# A minibinder interface on a bacterial DUF4157 domain-containing protein

The binder covers a largely helical surface of a bacterial DUF4157 domain-containing protein, where a hydrophobic patch is bordered by charged side chains.

Target sequence: MRRAARRDIATIINAIFDPNIDLSVLLPTLLPKAIAWAESLAVDIARHGAPLDAAEIAIAQRMGVRHAELIRVVDVDRMPAPTDAILREAASKLGMLGPGTAGLTLGYGVWVACGQRSMRLLSHEFRHVFQYEAAGGIAAFMPIYLDQVVRHGYWDAPLERDARAHETNA

Starting minibinder, 78 residues: QPVTEADRRKAGVVVDYAEQVIDDMKARGLSAEDFKELSEEDRQKVRDQLQVVRDNPKLGRVIADHPEVAILLERAGQ

The predicted pose of the binder on its target:
Amino acid sequence: MRRAARRDIATIINAIFDPNIDLSVLLPTLLPKAIAWAESLAVDIARHGAPLDAAEIAIAQRMGVRHAELIRVVDVDRMPAPTDAILREAASKLGMLGPGTAGLTLGYGVWVACGQRSMRLLSHEFRHVFQYEAAGGIAAFMPIYLDQVVRHGYWDAPLERDARAHETNA
Amino acid sequence: QPVTEADRRKAGVVVDYAEQVIDDMKARGLSAEDFKELSEEDRQKVRDQLQVVRDNPKLGRVIADHPEVAILLERAGQ
């Protein structure tokens, strides 16, 4: 059914800039974009990122990661931004991927802001890797995660609370 | 009414989508003037972008700084 699968671009642009929008209404539009973006980045970092050292493997294993050998880390000056403009605007509205973002996890890929690499940050991000594993990958995780973020906000999303609850400082 | 920060960002989204279409056109050896050479799907995407500008003409000030986008939207309106 063509009607259910597509909205015209004008409707979508007007919706994302409506100050009263309930972003859950836009999830069917946002999810394919988010999954495509995340999968593209995960492929790239699998080729170009650094594997974990022994101490980092131990951290990931403590977070419950089954396949810590698949984790790749890249230090970046700025988190990668979505190329899709609607997805980028939605991330901004959700308070995600801003200039102060210290870490990002997509599947087994972990981006870390330069100078922010710490036990606390790595344990947080590796807990997200566990969450991706438990869900069965990016395409399975993203609907769950984005639904939580639009319903609860980024800070109070259950998956973010789980990651914070498992952080270690030493 | 004055151009708000939200209006400028909205115009920026229109520009970004139109530039994606123009980049695809250039990869095929076309230019922004060649609106009628686009697929029906891509023509409708450009018409949707034009509709956003028609509904808020203040966005035209931002679009004027992007000549290829302005050309593409002008052709879509003909």

Target residues I9, A10, I13, F17, A85 and I86 form the patch. Its border includes loop residues R6, D8 and D84 and helical residues R88 and E89. The binder presents R9, K10, V13, D16 and Y17 from helix 1, and K45, D48 and V52 from helix 2.

All structures here are computed, so every effect on binding is a prediction rather than a measurement. Each variant is made from and compared with the running best, initially the starting design.

## The charged border

If R9F is introduced into helix 1, binding is predicted to weaken. Binder R9 lies against target F17 and forms a salt bridge with target E89. Phenylalanine cannot replace that charge pairing, a plausible cost, although the variant has no reliable bound model to inspect. R9 stays.

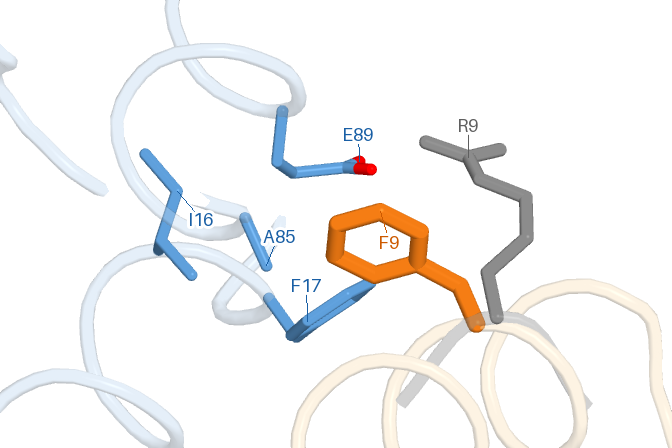
R9F overlaid on the earlier pose near target F17 and E89, with the old side chain gray, the new one orange and target residues blue. Dashes in these pictures mark polar contacts in a single prediction; some don't hold up in repeat predictions, and the text doesn't count them.

Together, A6V and D48E greatly improve predicted affinity. Binder position 6, in helix 1, only grazes target F17 before and after. In helix 2, D48 sits near the like charge of target D8. E48 remains near that charge but also forms a salt bridge with target R6, rests against D8 and I9, and hydrogen bonds to the I9 backbone. Glutamate's extra reach is a likely explanation, though neither mutation is isolated. Both enter the running best.

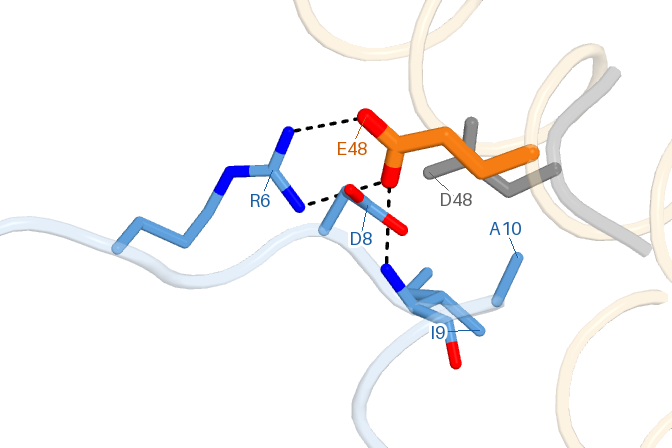
D48E beside target R6, D8, I9 and A10.

The pairing of K10Q with E48W is computed to be strongly unfavorable. Binder K10, in helix 1, lies across target I13 and F17 and hydrogen bonds to N14, while binder E48 pairs with target R6. The mutations remove both charges and add bulk beside the target loop. The variant cannot be placed with confidence, and the loss cannot be assigned to either change. Neither is kept.

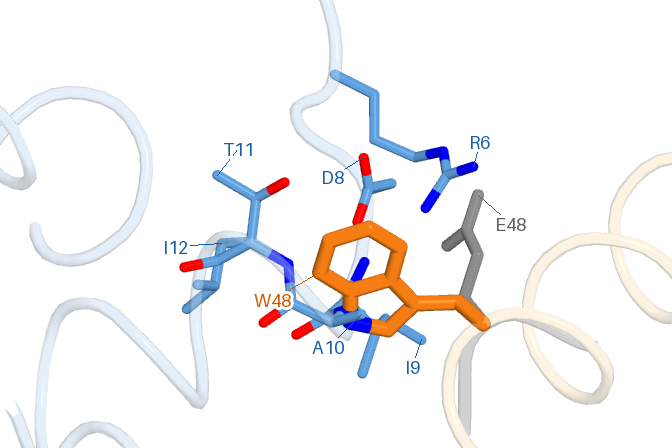
E48W overlaid on the earlier pose, with target R6, D8, I9 and A10.

## Helix 2 at the hydrophobic patch

For the V52E variant, modelled binding strength falls sharply. Binder V52 nestles against target A10 and I13, and no dependable complex emerges with glutamate. A carboxylate here would probably shed water without gaining a polar partner. V52 is retained.

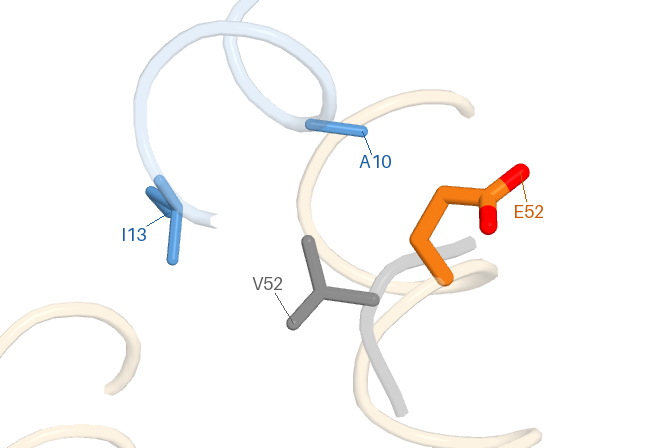
V52E superimposed on the earlier pose beside target A10 and I13.

V52R also appears to hurt predicted binding severely. The binding mode is again uncertain, with a long, positive side chain replacing valine opposite target A10 and I13. The poor showing of both charges suggests that this spot suits a compact nonpolar residue, and the running best is unchanged.

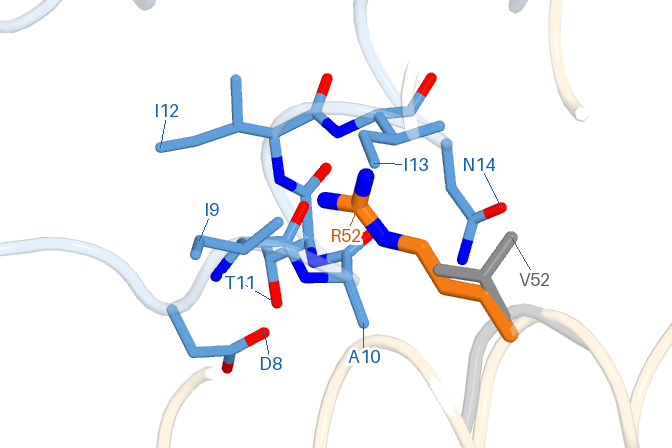
V52R superimposed on the earlier pose, with target residues D8 through N14.

## Polar contacts on both helices

If D16L is introduced into helix 1, binding is expected to weaken greatly. Binder D16 touches target A85 and forms a salt bridge with R88. The leucine variant yields no convincing placement, perhaps because a bulky hydrocarbon is a poor neighbor for that arginine. It is set aside.

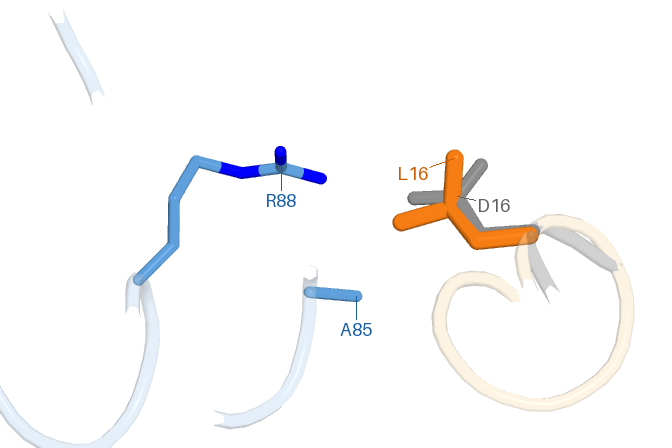
D16L overlaid on the earlier pose near target A85 and R88.

The charge reversal E48K markedly lowers predicted affinity. Binder E48 pairs with target R6 and accepts a hydrogen bond from the I9 backbone, and lysine can do neither. Its own contacts are uncertain, but any attraction to target D8 apparently fails to compensate. E48 stays.

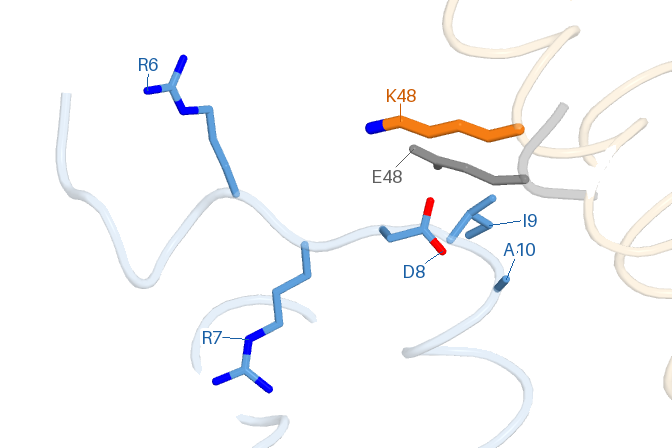
E48K with target residues R6 through A10.

Combining K10W and D16Q in helix 1 is predicted to be highly unfavorable. A rigid ring replaces the flexible lysine that contacts target I13, F17 and N14, and a neutral amide replaces the charged partner of target R88. No trustworthy bound model results. Either mutation could be responsible, and both are dropped.

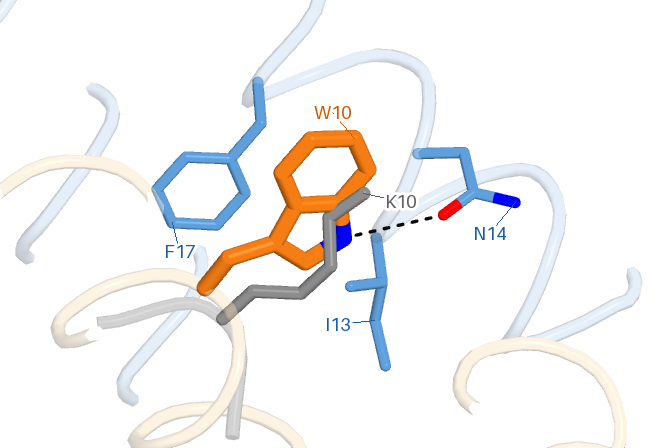
K10W beside target I13, N14 and F17.

For the D16S variant, predicted binding strength grows. Serine gives up the salt bridge and only brushes target A85 and R88, while binder R9 gains a hydrogen bond to target S92. The bridge to R88 therefore seems dispensable, and leucine's difficulty more likely reflects its bulk or hydrophobicity. A small polar residue may let helix 1 settle more comfortably. D16S joins the running best.

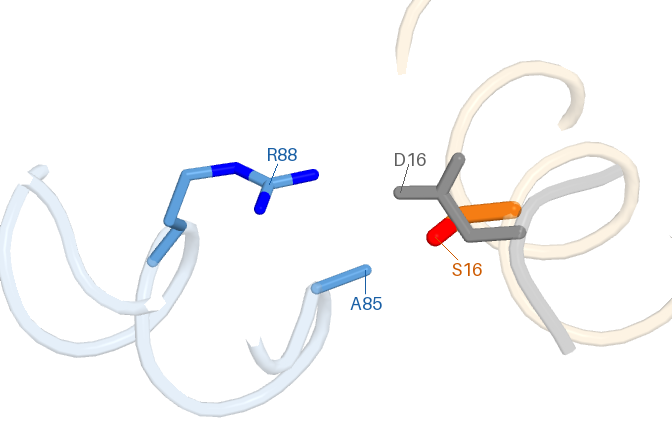
D16S beside target A85 and R88.

## The target's N-terminal loop and the adjoining patch

K45F, in helix 2, appears to help modelled binding. Both side chains lie against target I9, but a phenyl ring plausibly suits that nonpolar partner better than a charged lysine. Elsewhere, binder K10 adds packing against target N14, and binder Y17 gains a hydrogen bond to the backbone of target I86, so some benefit may be indirect. K45F is carried forward.

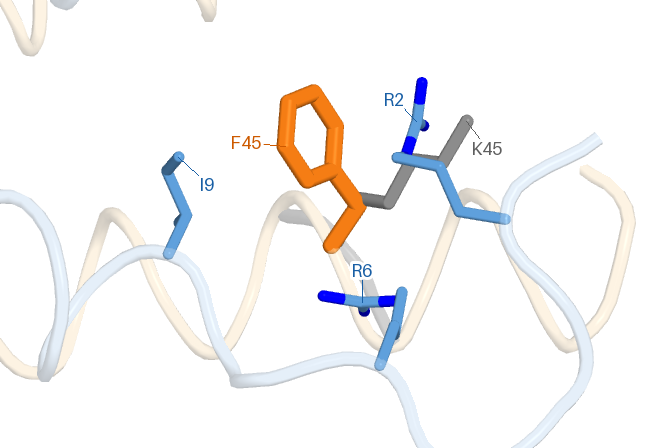
K45F with target R2, R6 and I9.

If E41D and E48F are both introduced into helix 2, binding is predicted to weaken. Binder E41 scarcely reaches target M1 and R3, whereas D41 contacts target R6 and forms a salt bridge with it. Binder F48 rests on target D8, I9 and A10 but lacks glutamate's bridge to R6 and its backbone hydrogen bond. Binder Y17 also loses packing against target D84. The new contacts apparently do not repay these losses, and the pair is not kept.

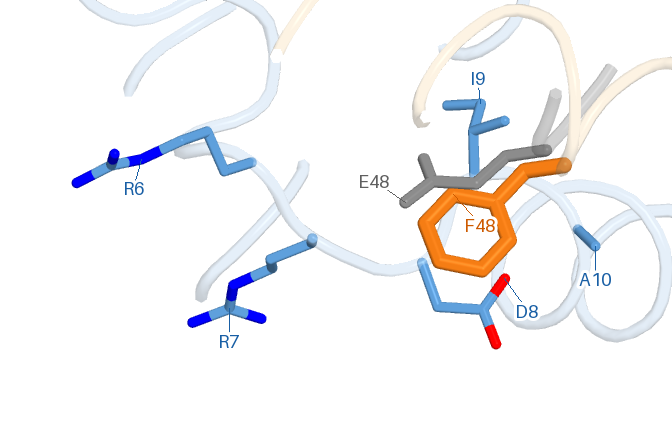
E48F with target residues R6 through A10.

V13I, in helix 1, lowers predicted affinity. Binder V13 sits among target I13, F17, A85 and I86. Isoleucine keeps the first three but trades I86 for the charged E89. Binder V6 and E48 gain packing against target F17 and I9 respectively, while binder K10 loses its packing against target N14. The added carbon may nudge the helix out of a snug fit, and valine is retained.

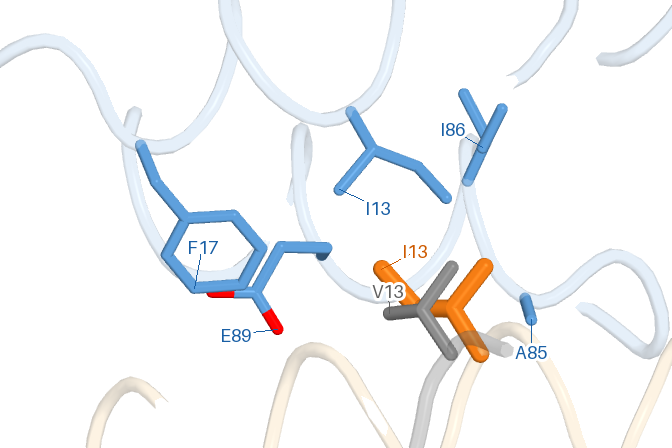
V13I among target I13, F17, A85, I86 and E89.

F45L is computed to be strongly unfavorable. Binder F45 leans on target I9, but leucine makes no consistent contact with the target. Helix 1 suffers too: K10 loses packing against target N14, and Y17 loses both packing against target D84 and its hydrogen bond to the I86 backbone. Hydrophobicity alone thus seems insufficient, and the ring's reach may help seat the whole binder. F45 stays.

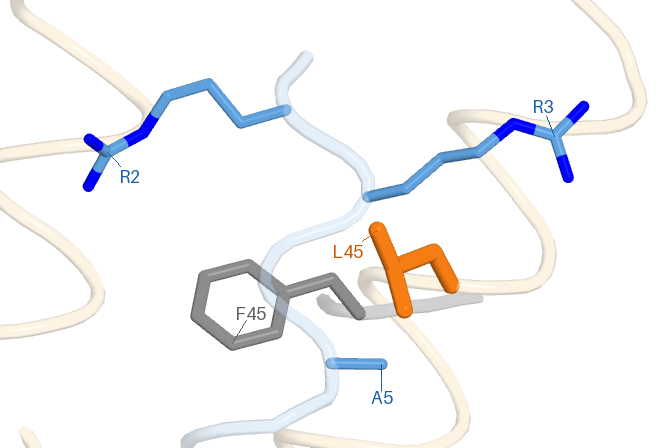
F45L with the earlier binder overlaid on the new pose, near target R2, R3 and A5.

For E41D alone, predicted binding strength is about the same. Binder E41 skims target M1 and R3, and D41 skims only R3, as befits a peripheral position. This points to E48F as the likely source of the loss when the two are combined. The running best keeps E41.

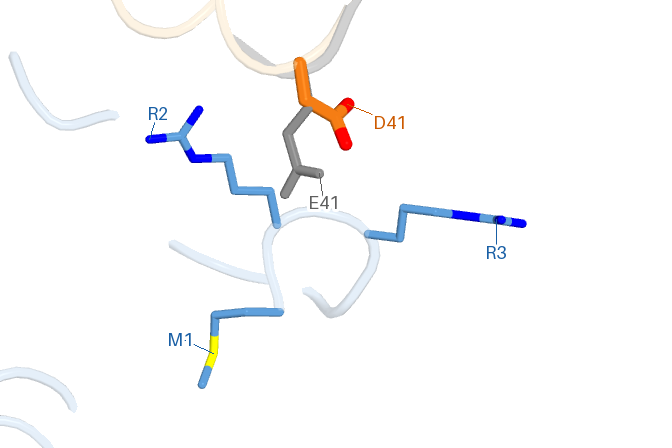
E41D near target M1, R2 and R3.

F45W appears to hurt modelled binding greatly. Tryptophan preserves the contact with target I9 and adds one with M1, so the contacts do not explain the loss. Taken with leucine, it suggests a narrow preference for phenylalanine's size and shape. The mutation is not kept.

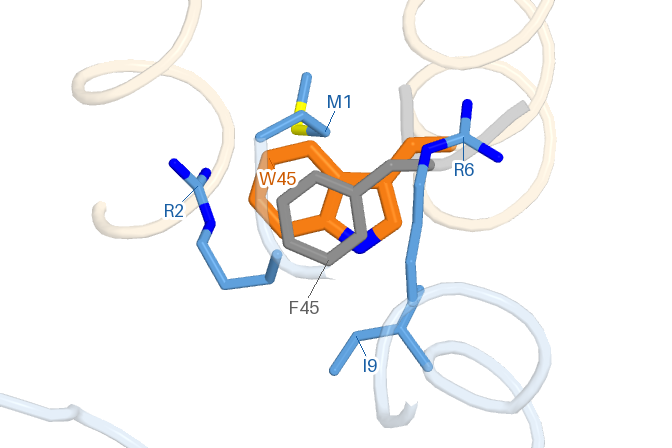
F45W with target M1, R2, R6 and I9.

## Helix 1 at the target's D84 to E89 segment

If R9M and Y17L are introduced together, binding is expected to weaken sharply. Binder R9 lies on target F17 and pairs with E89. Binder Y17 contacts target I9, D84, A85 and I86, hydrogen bonding to D84 and the I86 backbone. Nonpolar replacements cannot reproduce these polar interactions, which may explain the loss, but the variant's placement is uncertain and the two effects cannot be separated. Neither is adopted.

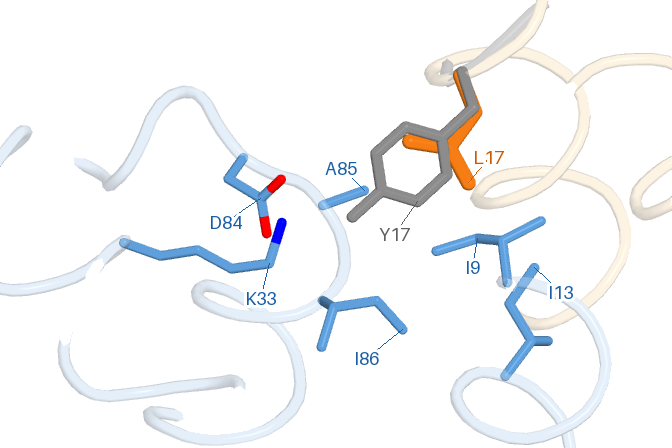
Y17L overlaid on the earlier pose, with target I9, K33, D84, A85 and I86.

## The interface as a whole

The best design carries A6V, D16S, K45F and D48E, and is predicted to bind far better than the start, in a confidently modelled complex.

Final sequence: QPVTEVDRRKAGVVVSYAEQVIDDMKARGLSAEDFKELSEEDRQFVREQLQVVRDNPKLGRVIADHPEVAILLERAGQ

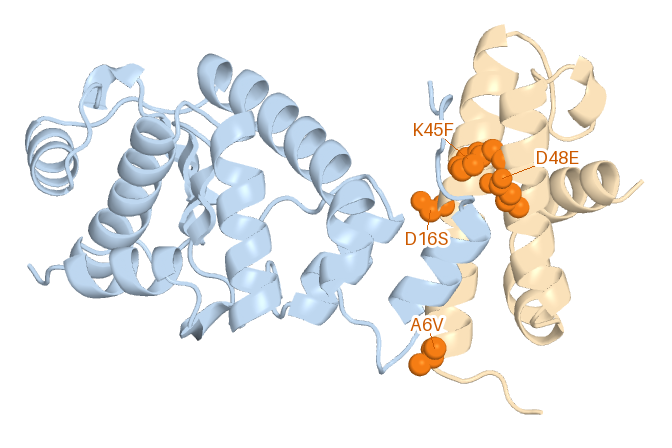
The final complex, with the target pale blue, the binder pale orange and side chains that differ from the start as orange spheres.

The predictions favor closely fitted nonpolar side chains on the target's hydrophobic patch: valine at binder positions 13 and 52, and phenylalanine at 45 against target I9. Around these, they favor residues that combine packing with polar bonds. Binder R9 pairs with target E89, K10 reaches target N14, Y17 engages target D84 and I86, and E48 links target R6 with the I9 backbone. The case for K10 and Y17 rests on contacts and double mutations only. Position 16 does best with a small polar serine, and position 41 accepts either acidic residue.

The predictions disfavor charge at binder position 52, leucine at 16, and loss of the positive charge at 9 or the negative charge at 48. Even modest changes of side-chain size at 13 or 45 weaken modelled binding, so fit appears to matter more on this surface than added hydrophobic bulk.